Mutating a nanobody against a rhodanese-like domain-containing protein

The target is a rhodanese-like domain-containing protein: MGQADRRRTTVAELLAEARRGLRRFGPEELAAALNAGPGTDPVPGSDARPLVIDIRDRDDRERTGMIPGSVSIPLLVLEWRCDPTAGHSHPAVQSLDQPLVTVCNEGYTSSFAAASLKRLGFEQAADLEGGVGGWGAAGLPLVQPSPPA

Our starting nanobody, numbered sequentially along its chain, is: QVQLVESGGGLVQPGGSLRLSCAASGFTGNVVYMAWFRQAPGKEREGVSWLIFYNGEPTYVDSVKDRFTISRHNANNTVYLQMNMLKPEDTAIYYCAALEIVFEDGRAKLEDYWGQGTQVTVSS

The two are predicted to dock like this:
Amino acid sequence: MGQADRRRTTVAELLAEARRGLRRFGPEELAAALNAGPGTDPVPGSDARPLVIDIRDRDDRERTGMIPGSVSIPLLVLEWRCDPTAGHSHPAVQSLDQPLVTVCNEGYTSSFAAASLKRLGFEQAADLEGGVGGWGAAGLPLVQPSPPA
Amino acid sequence: QVQLVESGGGLVQPGGSLRLSCAASGFTGNVVYMAWFRQAPGKEREGVSWLIFYNGEPTYVDSVKDRFTISRHNANNTVYLQMNMLKPEDTAIYYCAALEIVFEDGRAKLEDYWGQGTQVTVSS
């Protein structure tokens, strides 16, 4: 007599659910969005230019560098630092209409993060396919993080 | 066609300064960065400094931070590298590089370009 078969969600199914309806940028596409509209861009932090949120820990950020212009909000505190009602919003997270792009090392955990931000009302939340690794492999620039003040 | 032309290299004593220039022309799309790379004898080519065009951010490898300054001409795609407090280990061929986003069939595509290089030699 084997174990009773039971219904459950696999990690692959969780990931597919997170990605359903989720905007996912390729590296070249994200670079184009960051470079969109010289001199005609909306106010910084608007829905025309995404804010890249690096959700990795300090060791990963120091090892690889970060996408230029990105902000660090570690995964463990992401929702608290983005939700405007929590009282701890990151200064760069300014509007529910803002396109937020979460990034991790390889583009898996960032999909869960982006889906969580959509549930908070960030309807334009997205992630980066292939993560920081894919960004670097495409030849796009990475910069060392600034030390904390 | 994109052309990158470096100038300003030469021979200088330790502690001296040089200013490299890269005159760029022919871009048809958006520039992601212009940058300086260098290759010392027997070593792999390495990045030195980047100027990120979409946010104006300069960045530097640690070995040149606070000694080198990358900047851009106000009116064109000329980029400079001001090199101060030069050391013998800065001896290398310095290359200008650029990364451009072009659109092909509605898809963003990256194109990279390189200059021919300019020699910098730091010795007494």

No affinity experiment stands behind what follows; the structures and the outcomes are all predictions.

Step 1. We begin with A108P, in CDR3, and the predicted change in binding is a large decrease. The binder's A108 rests against target E28, whereas the proline variant cannot be placed on the target with confidence. Proline restricts the backbone, which may not suit the loop in this sequence, but the contacts do not settle it. The starting design remains our template, meaning the best design so far, on which each mutation is made.

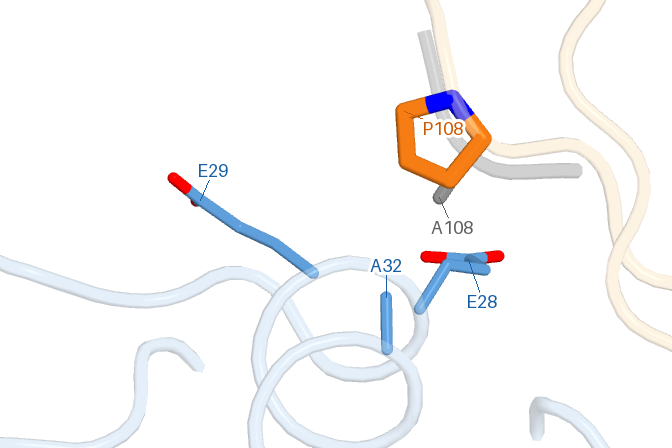
A108P laid onto the template's pose near target E28, E29 and A32, with the old side chain gray, the new one orange and the target's residues blue. Throughout, dashed lines are the polar contacts of just the one model drawn; the description keeps to bonds found in a majority of the models.

Step 2. One would expect the Y54L variant, compared with the template, to bind far more weakly. In CDR2, Y54 lies against target L34, N35 and P68. It hydrogen-bonds to the backbone of P68, and its own backbone bonds to target R49. Leucine is hydrophobic but has neither ring nor hydroxyl, which may be why no reliable complex emerges.

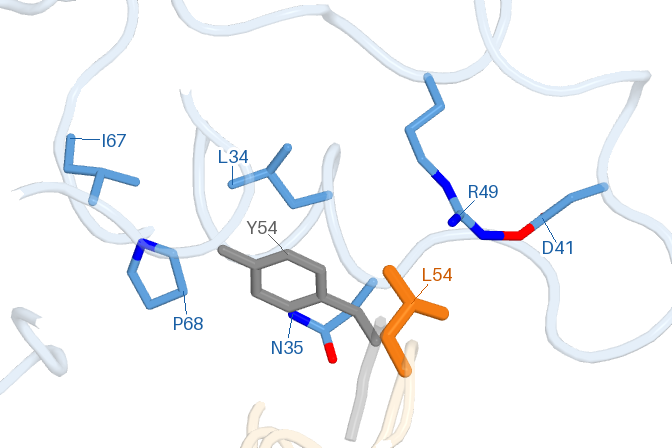
Y54L laid onto the template's pose, with target L34, N35, R49 and P68 among the residues drawn.

Step 3. Carrying Y54I, the binder is predicted to attach much less firmly. Again, the tyrosine's packing and hydrogen bonds give way to an uncertain placement. Isoleucine branches closer to the backbone than leucine does, yet fares as poorly, suggesting that hydrophobicity alone is insufficient beside target L34 and P68.

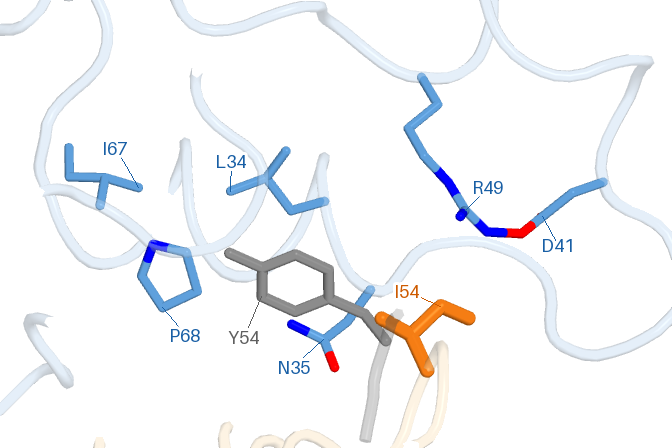
Y54I superimposed on the template's pose near target L34, N35, R49 and P68.

Step 4. For A108E, the computed effect is a steep drop in binding. The small methyl group that met target E28 becomes a long acidic side chain, and the binder has no convincing position on the target. A flexible, charged group may be hard to accommodate here, and repulsion from E28 could add to the cost.

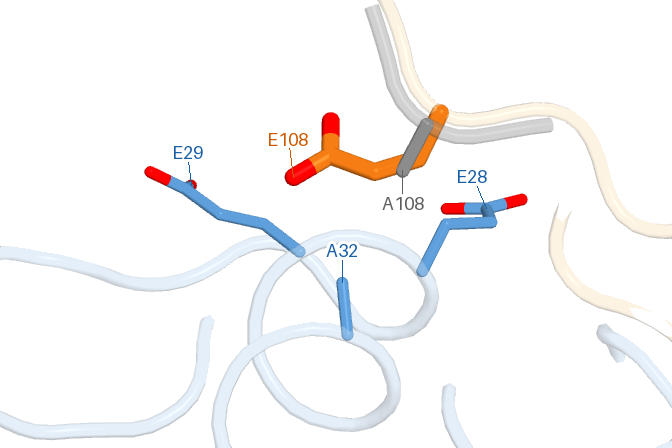
A108E laid onto the template's pose beside target E28, E29 and A32.

Step 5. We would expect L99Q to bind far more weakly than the template. This CDR3 leucine only grazes target G139 and L140, yet with glutamine the modelled complex becomes unreliable. A polar amide may be unwelcome beside the target's leucine, or L99 may help to support its own loop.

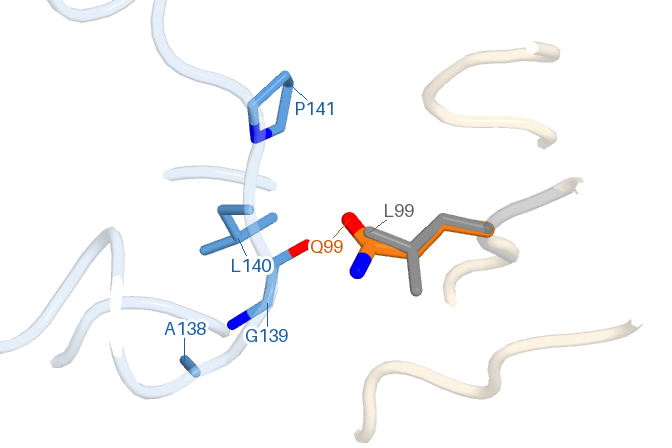
L99Q superimposed on the template's pose near target A138, G139, L140 and P141.

Step 6. With Y54G, the binder is predicted to hold on much less firmly. Glycine removes the whole side chain that lay against target L34, N35 and P68, and no dependable arrangement remains. It could in principle still offer the backbone bond to target R49, so together with leucine and isoleucine it points to a need for the tyrosine side chain itself.

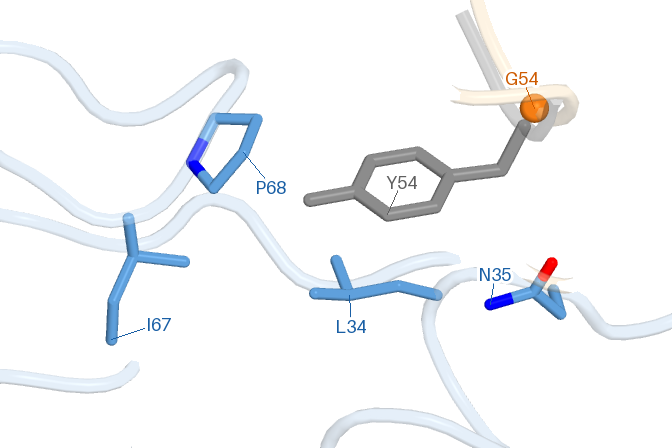
Y54G laid onto the template's pose near target L34, N35, I67 and P68.

Step 7. The predicted change for F103Y is an increase in binding. The CDR3 phenylalanine just brushes target A32, and the tyrosine does the same, so the contacts do not explain the gain. Perhaps the added hydroxyl suits a partly exposed position or steadies the loop. F103Y joins the template.

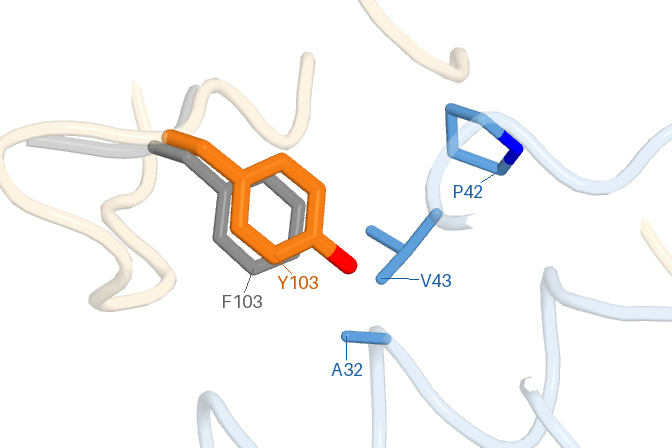
F103Y with target A32, P42 and V43.

Step 8. One would expect V32D, compared with this new template, to bind far more weakly. The binder's V32, in CDR1, sits against target L140 and P141, while the aspartate variant has no trustworthy placement. Those nonpolar partners offer a carboxylate nothing in exchange for the water it must shed, which is a likely reason for the loss.

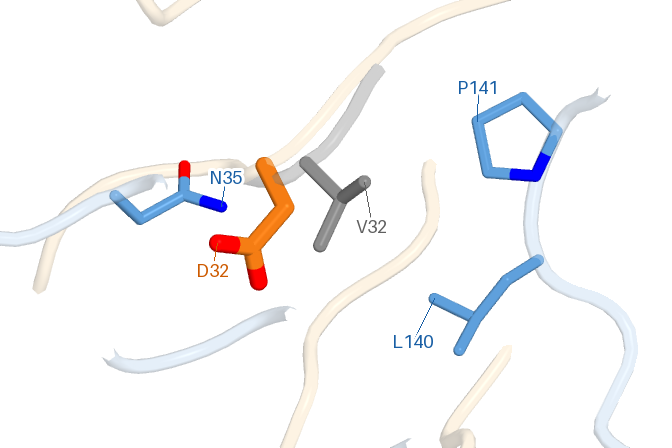
V32D superimposed on the template's pose near target N35, L140 and P141.

Step 9. Carrying N55K, the binder is modelled as attaching far less firmly. In CDR2, N55 makes only glancing contact with target P68 and G69, but lysine leaves the whole complex in doubt. Such light contacts hardly account for that. The positive charge may be unfavorable near target R49, or asparagine may help shape the turn that presents the binder's Y54.

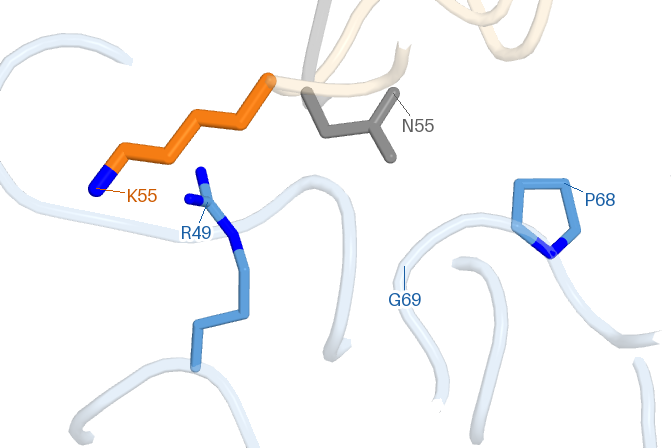
N55K laid onto the template's pose near target R49, P68 and G69.

Step 10. For A108P, now made on the template containing F103Y, the computed change is an increase in binding. Alanine met only target E28, whereas the proline ring reaches E28, E29 and A32, plausibly fitting more snugly against that helix. Elsewhere, the binder's N30 regains a hydrogen bond to the backbone of target N35 that the starting design had. Only F103Y distinguishes this variant from that of step 1, so the proline's predicted effect depends on the rest of its loop. We carry both mutations forward.

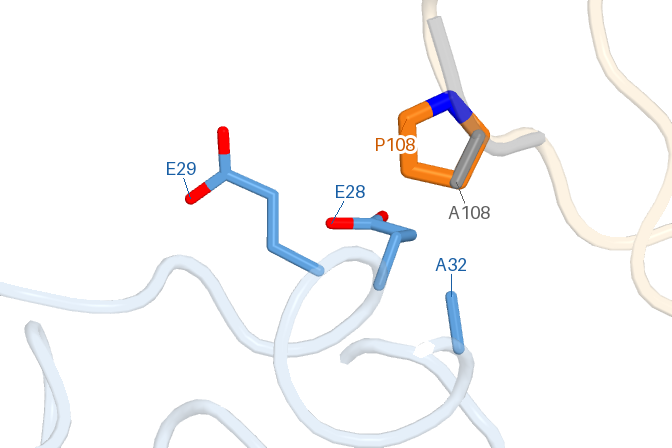
A108P with target E28, E29 and A32.

Step 11. We would expect the I52L variant to bind much more weakly than the template. In CDR2, I52 touches two target prolines, P68 and P141, and with leucine no binding geometry is predicted with confidence. The two side chains match in size and are both hydrophobic, so the position of the branch probably matters to the fit.

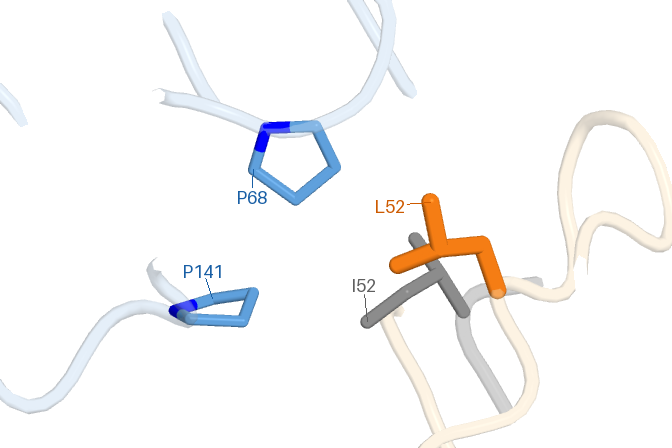
I52L with target P68 and P141.

Step 12. With I101V, the binder is predicted to attach less firmly. The CDR3 isoleucine spans A31, A32 and N35 on the target's helix. Valine, one carbon smaller, keeps A31 and A32 but loses N35, which suggests that the extra reach is useful. The template keeps isoleucine.

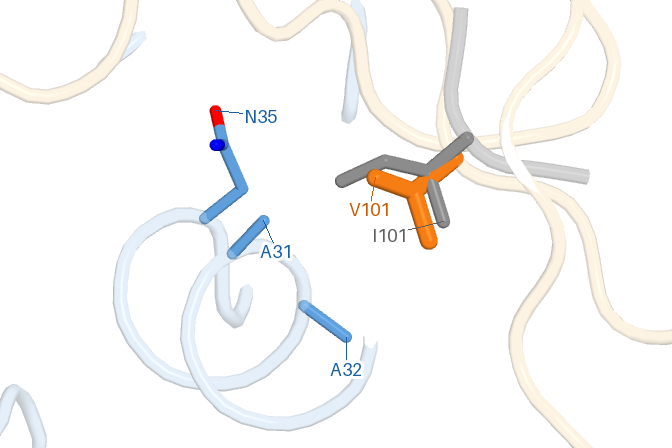
I101V with target A31, A32 and N35.

Step 13. The predicted result of P108K is a large loss of binding. Proline lay against target E28, E29 and A32, and the lysine variant finds no clear seat. A positive charge might look attractive beside two glutamates, but both charges have now fared badly here, albeit on different templates. Compact shape seems to count for more than charge pairing.

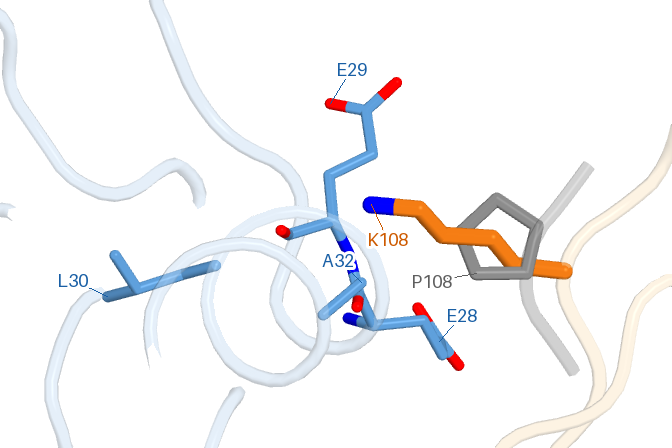
P108K laid onto the template's pose near target E28, E29, L30 and A32.

Step 14. One would expect N30G to bind more tightly than the template. In CDR1, N30 leans on target N35 and hydrogen-bonds to its backbone, while glycine keeps only a faint touch. Losing contacts does not explain a gain. Glycine may let the loop adopt a more comfortable backbone shape, worth more than a hydrogen bond that competes with water. N30G enters the template.

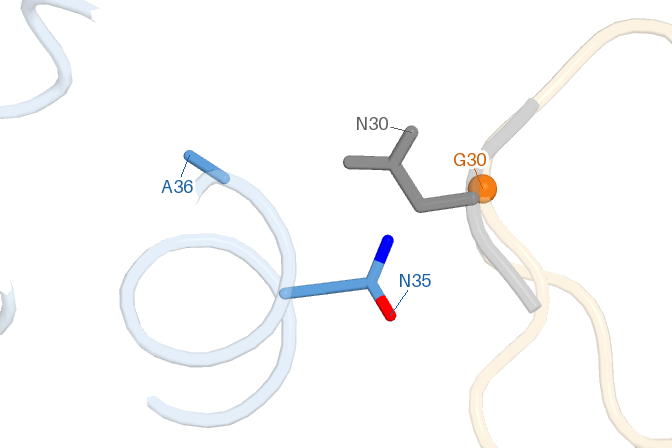
N30G with target N35 and A36.

Step 15. Carrying E111K, the binder is predicted to attach with about equal firmness. Neither glutamate nor lysine makes lasting contact with the target from this CDR3 position, which probably explains why reversing the charge matters so little. The binder's Y54 does lose its packing against target N35, at no evident overall cost. The template stays as it is.

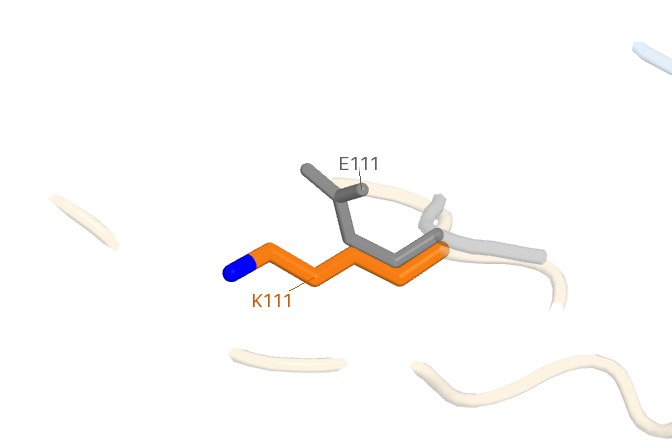
E111K, with no target residue near enough to be drawn.

Step 16. For R107K, the computed change in binding is essentially none. Both side chains are positive, and neither engages the target steadily, so this CDR3 swap appears to leave the interface alone. The template retains arginine.

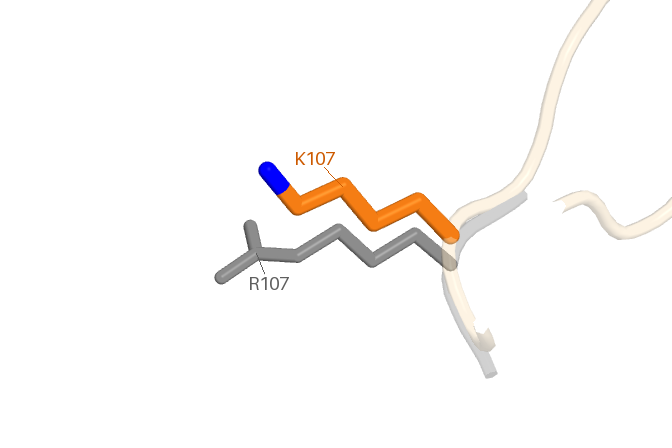
R107K, with no target residue close enough to appear.

The best design overall carries N30G, F103Y and A108P, and is predicted to bind far better than the starting nanobody, with a confidently modelled interface. Its sequence is: QVQLVESGGGLVQPGGSLRLSCAASGFTGGVVYMAWFRQAPGKEREGVSWLIFYNGEPTYVDSVKDRFTISRHNANNTVYLQMNMLKPEDTAIYYCAALEIVYEDGRPKLEDYWGQGTQVTVSS

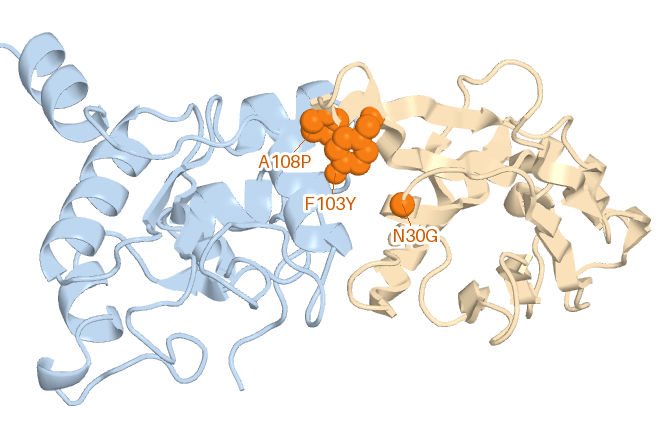
The whole final complex, with the target pale blue, the binder pale orange and the side chains that differ from the start as orange spheres.

So what does this target want? On its loops, the predictions favor closely fitted, largely hydrophobic side chains. They favor tyrosine at binder position 54, packing and hydrogen-bonding at target P68, isoleucine at 52 against target P68 and P141, and valine at 32 against target L140 and P141. Leucine is preferred at 99, which rests on target L140 in the final design. The binder's Y33 also meets target P141, its E57 and T59 meet V143, and its L110 meets E28, A138 and L140, though none of these is varied.

Along the target's helix from E28 to N35, the predictions favor the reach of isoleucine at binder position 101 and a compact proline at 108, the latter with tyrosine rather than phenylalanine at 103. At the edge of the interface, they prefer glycine to asparagine at binder position 30.

They argue against charged side chains at binder position 108, aspartate at 32, lysine at 55 and glutamine at 99. They also disfavor giving up the tyrosine at 54, and even conservative swaps of the isoleucines at 52 and 101. Lysine at 107 or 111, where there is no steady contact with the target, makes little predicted difference.